Redesigning a minibinder against an Arthrobacter DUF7793 protein

The surface covered by this binder was a mostly helical patch on a DUF7793 domain-containing protein from Arthrobacter, where nonpolar side chains lay beside a histidine and two arginines. Nothing was measured experimentally; all structures and outcomes were computed.

Target sequence: MTYNTGANVSVGRVSQGISRITLRPSARITEEDGQRTREELLALTGGTRGGVLLEITGVGSVSREAISVYSSAVTVSAFAILGSTPVDRVIAHGLLGLPLPACPSEYFTDEDEALNWLHSVSG

Starting binder, 74 residues: SPSFLSKKAYEILSKVTRKYYPDISDEDVYKILKYLFNQTEDELYSFYSFEMPDLSEDEKKLFVNIFIEEKKKN

Predicted structure:
Amino acid sequence: MTYNTGANVSVGRVSQGISRITLRPSARITEEDGQRTREELLALTGGTRGGVLLEITGVGSVSREAISVYSSAVTVSAFAILGSTPVDRVIAHGLLGLPLPACPSEYFTDEDEALNWLHSVSG
Amino acid sequence: SPSFLSKKAYEILSKVTRKYYPDISDEDVYKILKYLFNQTEDELYSFYSFEMPDLSEDEKKLFVNIFIEEKKKN
């Protein structure tokens, strides 16, 4: 079994219409990481609009440049930001407090609640 | 106190942080303040307005200005 231990970001499918983006714990998420995420999300979804579960638990930082890349992604219908600690909540606020993306976004500490919310708003 | 903040700045900012996250560890206070230190003035104001909604305008301006002044020292 081979693990990808060097990547700061991983992208995968959770269910039809919902993708997962996972930020590596302690990572400093850069513009390059944002561009890779955007490319991988487009490849996975084929450009179809859908919800995203953004797992940030334990991430070190997310640059404004990476946020800008995510916010320009027209294929995201809703963001559920998943974390666990007060530090994660603070980082999530930085992501939510910008006017981008122009879609429903909310912070969660329970994955099932986040997924249920995504299904409810993604239609 | 962390190296990027004076002792007085750290005391003020950590006190309000612990008020709103009362069981927070010292390590997590450090991480939050380090994160906030790297934010722009508008981002800092947004943070305090959203996360600490019962702060007065004067209090929000105080905390934001502390970060701005501390950045000038670095």

Initially, binder Tyr21, in a loop, and Asp28, Lys31, Ile32 and Tyr35, in helix 2, covered the target's nonpolar Pro86, Val87, Val90 and Ile91. In binder helix 3, Ser46, Phe47 and Phe50 gathered around target His93, while Glu43 and Glu51 formed salt bridges with target Arg64 and Arg89, respectively. All mutations were in the binder.

1. Against the starting design, the variant with Asp28 to Ser and Phe47 to Trp lost on predicted affinity. Asp28 had rested against target Val87, and Phe47 against target Val90 and His93. The variant could not be placed reliably on the target, so its new contacts were unknown.

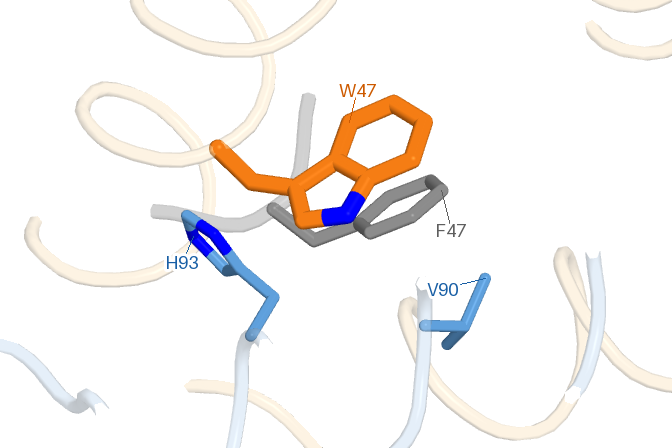
Phe47 to Trp, with the old side chain gray, the new one orange, and target Val90 and His93 blue. Here and below, any dashes link polar atoms that lie close in one sampled model; the description keeps to bonds found in a majority of the models.

2. Tyr35 to Phe with Glu51 to Arg was predicted to weaken binding. Tyr35 had covered target Val90 and Ile91, and Glu51 had paired with target Arg89. No dependable complex emerged, although repulsion between the two arginines was a plausible cause.

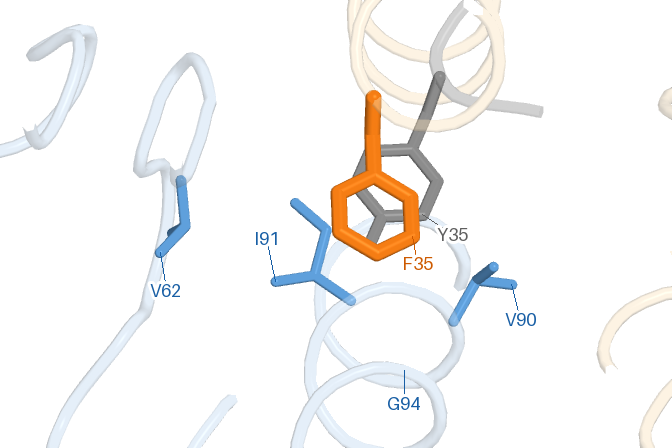
Tyr35 to Phe, with target Val62, Val90, Ile91 and Gly94.

3. With Asp28 to Met and Phe50 to His, the binder was expected to bind less tightly. The original side chains had touched target Val87 and His93, respectively. Where their replacements lay was uncertain, leaving the loss unexplained.

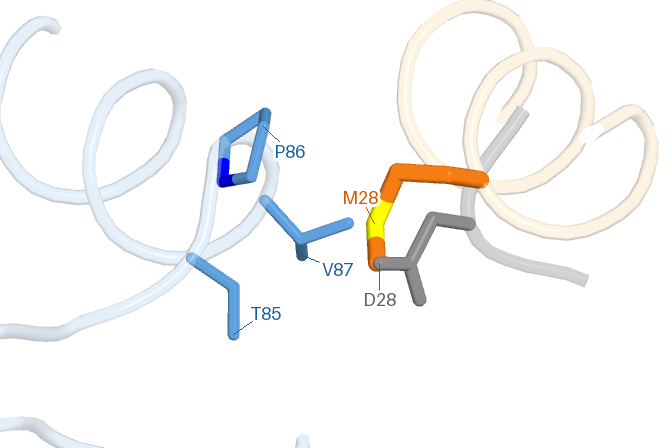
Asp28 to Met, with target Thr85, Pro86 and Val87.

4. Ile32 to Lys and Phe47 to Ile together weakened computed binding. Ile32 had nestled among target Pro86, Val87 and Val90, and Phe47 had met target Val90 and His93. The new arrangement was unresolved, but a charged lysine probably suited that nonpolar cluster poorly.

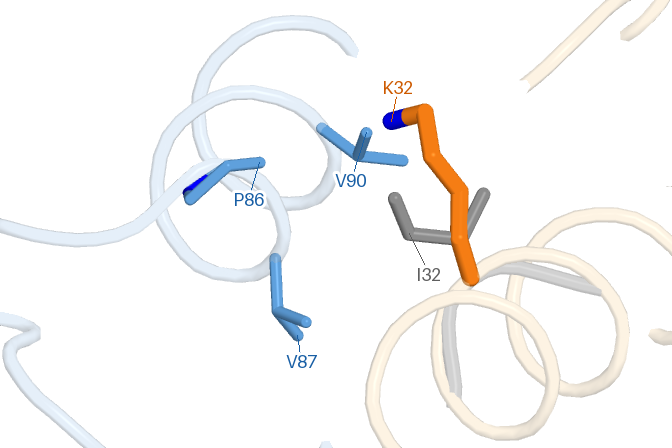
Ile32 to Lys, with the variant laid onto the earlier design's pose beside target Pro86, Val87 and Val90.

5. The variant carrying Glu43 to Gln and Glu51 to Lys was predicted to associate less readily than the starting design. It removed the acidic partners of target Arg64 and Arg89 and introduced a positive charge. Electrostatics may have been responsible, though no trustworthy structure was available to show it.

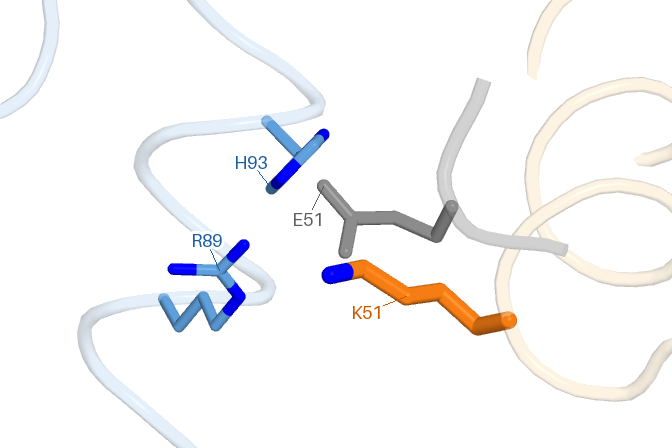
Glu51 to Lys, with target Arg89 and His93.

6. In the model, Tyr21 to Val with Phe50 to Val left the binder about as good at binding, and neither was kept. Val21 still touched target Pro86 but, unlike tyrosine, did not reach Val90. Val50 preserved the contact with target His93. Neither aromatic ring seemed essential.

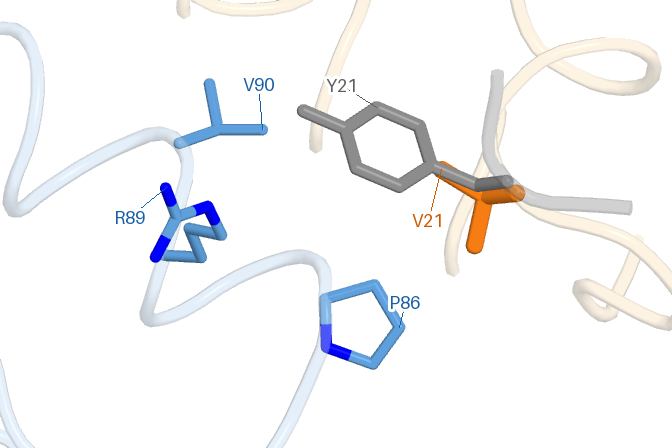
Tyr21 to Val, with target Pro86, Arg89 and Val90.

7. The variant with Tyr35 to Pro and Glu43 to Pro fell behind the starting design in predicted affinity. It gave up a ring against target Val90 and Ile91 and a salt bridge to target Arg64, and had no well-defined binding position. Proline lacks a backbone amide hydrogen and may also have disturbed helices 2 and 3.

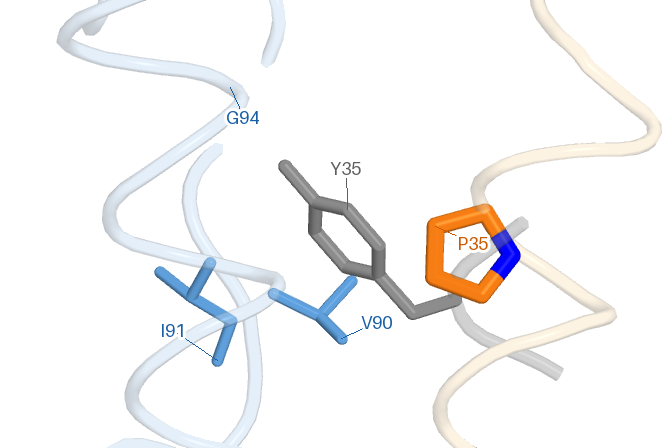
Tyr35 to Pro, with target Val90, Ile91 and Gly94.

8. Asp28 to Met with Ile32 to Trp was predicted to weaken binding. Both original residues had touched target Val87, with Ile32 also meeting Pro86 and Val90. Tryptophan may have been too bulky there, but the complex was uncertain, and Met28 had also appeared in an earlier losing variant.

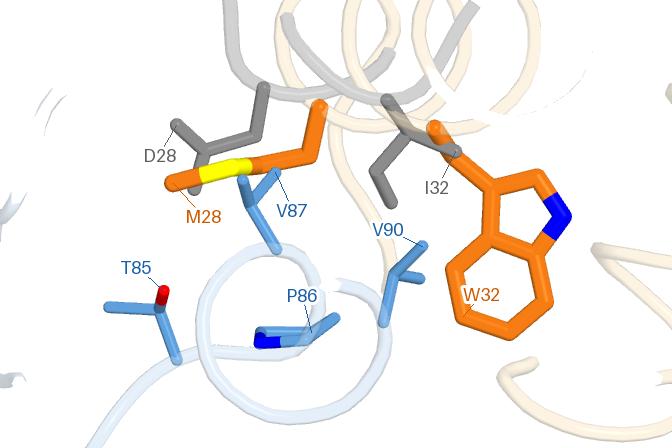
Ile32 to Trp and Asp28 to Met, with target Thr85, Pro86, Val87 and Val90.

9. With Glu43 to Thr and Glu51 to Asp, the binder was expected to bind about as tightly. Thr43 replaced the salt bridge to target Arg64 with a hydrogen bond. Asp51 kept the bridge to target Arg89 and hydrogen-bonded to His93. Shorter polar groups apparently sufficed, and the starting design remained the best design so far.

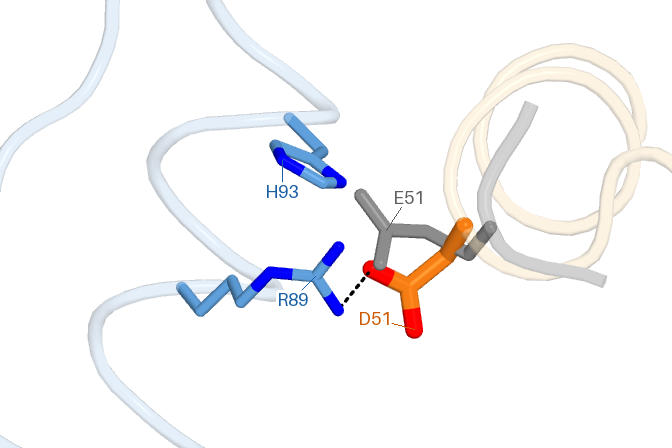
Glu51 to Asp, with target Arg89 and His93.

10. Gln39 to Trp and Phe50 to Lys greatly strengthened computed binding, and both were carried forward. Gln39, in a loop, had made no lasting contact, whereas Trp39 lay across target Val90, His93 and Gly94. Lys50 touched target His93, as phenylalanine had. Binder Tyr35 also left target Val90 for Ser61 and a hydrogen bond to the Val62 backbone. Surface newly covered by the broad indole ring was a likely explanation, although neither mutation was tested alone.

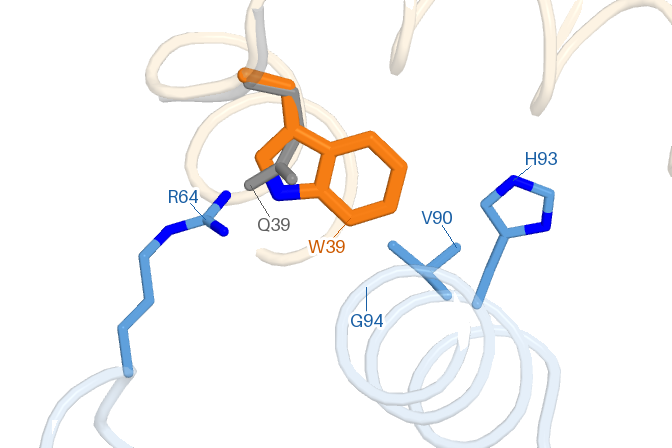
Gln39 to Trp, with the old binder laid onto the new pose beside target Arg64, Val90, His93 and Gly94.

11. The variant carrying Asp28 to Asn and Glu51 to Ile was predicted to associate less readily than the best design so far. Asn28 stayed against target Val87, and binder Tyr35 regained target Val90. Ile51 touched target Arg89 without the former salt bridge, and setting a wholly nonpolar group beside that charge may have been costly.

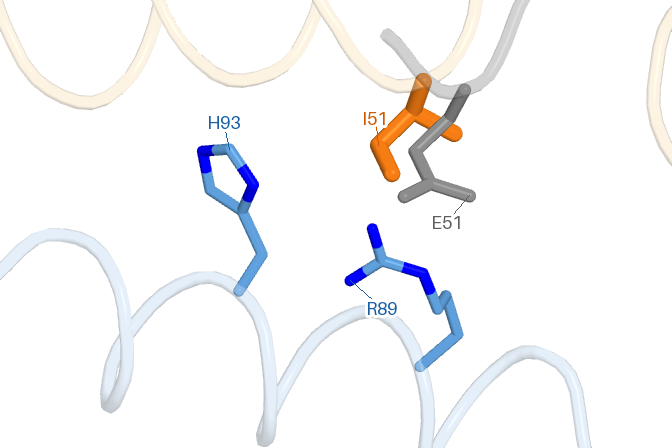
Glu51 to Ile, with target Arg89 and His93.

12. In the model, Phe47 to Trp with Glu51 to Gln left the binder better at binding, and both were kept. Trp47 retained target Val90 and His93, reached Arg89, and added a backbone hydrogen bond with His93. Gln51 touched target Arg89 without a salt bridge, so that bridge was dispensable here. Binder Tyr35 again met target Val90. Trp47 had also been part of the weaker variant 1, suggesting that the accompanying mutations mattered.

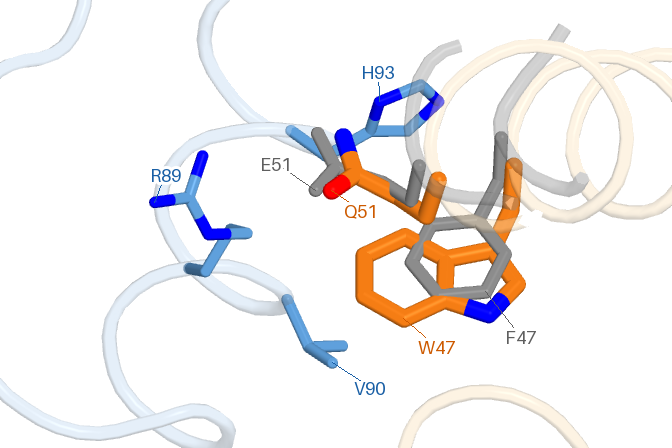
Phe47 to Trp and Glu51 to Gln, with target Arg89, Val90 and His93.

13. The variant with Tyr35 to Ile and Asp42 to Glu won on predicted affinity and became the best design so far. Ile35 held target Val90 and Ile91 while giving up Ser61 and the hydrogen bond to Val62. Position 42, in helix 3, had no persistent target contact before or after. The contacts alone did not explain the gain; isoleucine may have fitted better, or glutamate may have stabilized the helix.

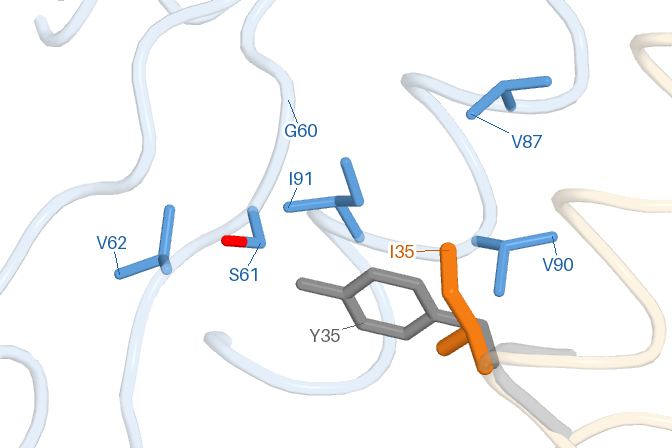
Tyr35 to Ile, with target Ser61, Val62, Val87, Val90 and Ile91.

14. Ile24 to Arg with Lys50 to Ala was predicted to weaken binding severely. Ile24, in a loop, had leaned on target Pro86, and Lys50 on target His93. No credible bound arrangement was found. A charge beside the proline, the loss of a long side chain over the histidine, or both could have been responsible.

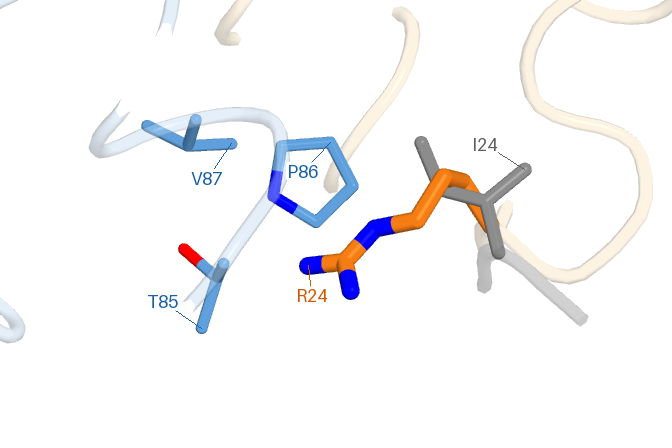
Ile24 to Arg, with target Thr85, Pro86 and Val87.

15. With Ile24 to Tyr and Glu43 to Leu, the binder was expected to bind less tightly. Tyr24 still met target Pro86, while Leu43 traded the salt bridge to target Arg64 for contact with Gly94. Binder Asp28 shifted from target Val87 to Pro86, and binder Tyr21 and Ile35 lost target Pro86 and Ile91, respectively. The fit over the nonpolar patch seemed to have loosened.

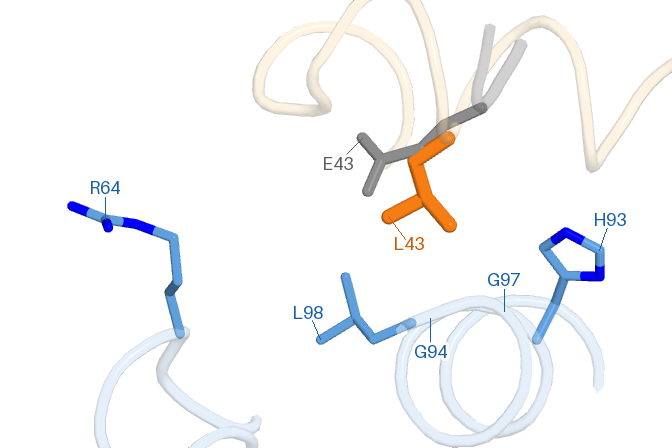
Glu43 to Leu, with target Arg64, His93, Gly94, Gly97 and Leu98.

16. Glu43 to Arg and Ser46 to Tyr left computed binding roughly as it was and were not kept. Arg43 sat near the like charge of target Arg64, but touched Gly94 and hydrogen-bonded to its backbone. Tyr46 exchanged a hydrogen bond to target His93 for contact with Gly97 and Leu98. Target His93 also lost its backbone hydrogen bond with binder Trp47 and gained a hydrogen bond with Gln51. Gains and losses apparently cancelled.

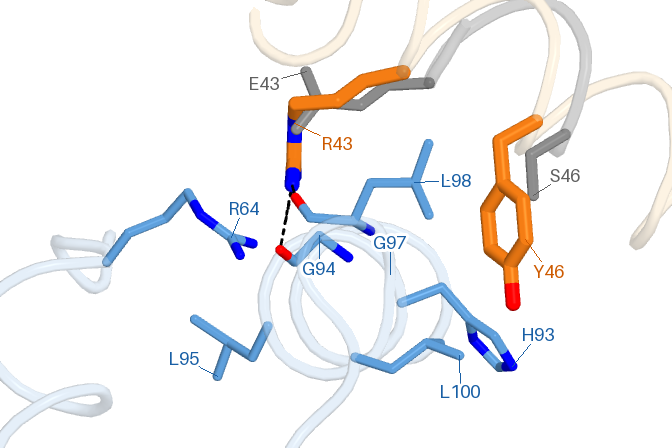
Glu43 to Arg and Ser46 to Tyr, with target Arg64, His93, Gly94, Gly97 and Leu98.

17. In the model, Ile32 to Leu with Trp47 to Tyr left binding much the same, and neither was kept. Leu32 held target Pro86 and Val90 but missed Val87. Tyr47 lost target Arg89 while preserving the interactions with Val90 and His93. A new hydrogen bond from binder Gln51 to target His93 may have compensated.

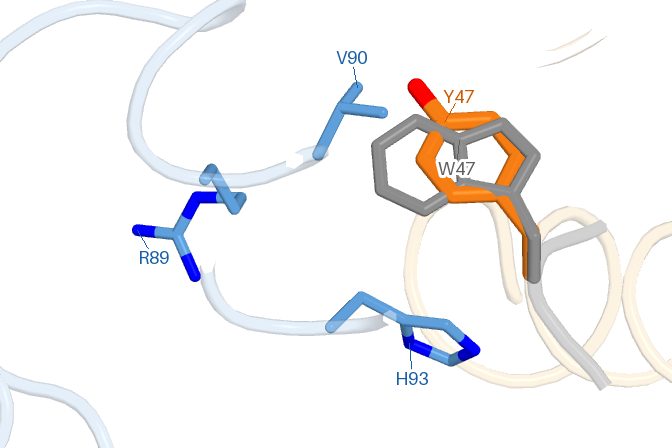
Trp47 to Tyr, with target Arg89, Val90 and His93.

The best design overall was variant 13, which combined Tyr35 to Ile, Gln39 to Trp, Asp42 to Glu, Phe47 to Trp, Phe50 to Lys and Glu51 to Gln. It was predicted to bind far better than the start, and its interface was modelled with confidence.

Final sequence: SPSFLSKKAYEILSKVTRKYYPDISDEDVYKILKILFNWTEEELYSWYSKQMPDLSEDEKKLFVNIFIEEKKKN

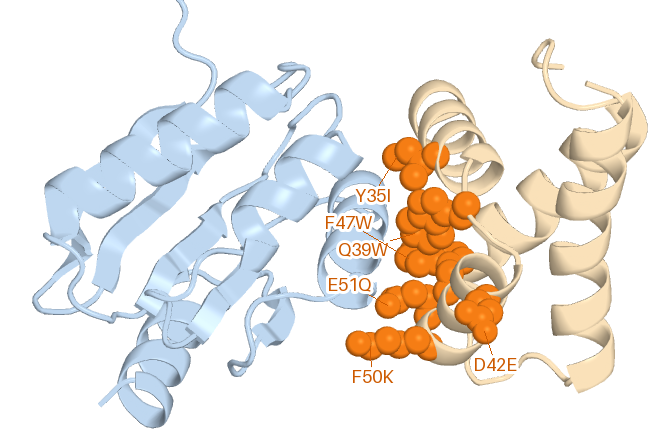
The whole final complex, with the target pale blue, the binder pale orange and side chains that differ from the start as orange spheres.

For this target, the predictions favored nonpolar cover over Pro86, Val87, Val90 and Ile91, supplied by aliphatic side chains at binder positions 24, 32 and 35. Around target Val90 and His93 they favored large aromatic rings, with tryptophan at binder position 39 and tryptophan or tyrosine at 47. Near the target arginines, acidic or neutral polar residues suited binder positions 43 and 51, while position 50 accepted several side chains that reached target His93.

The predictions disfavored variants with positive charge at binder positions 24 or 32, proline in the helices, basic or nonpolar residues at 51, leucine at 43 or alanine at 50. Every variant that replaced binder Asp28 also fared worse. Because all mutations came in pairs, each preference for a single position remained an inference.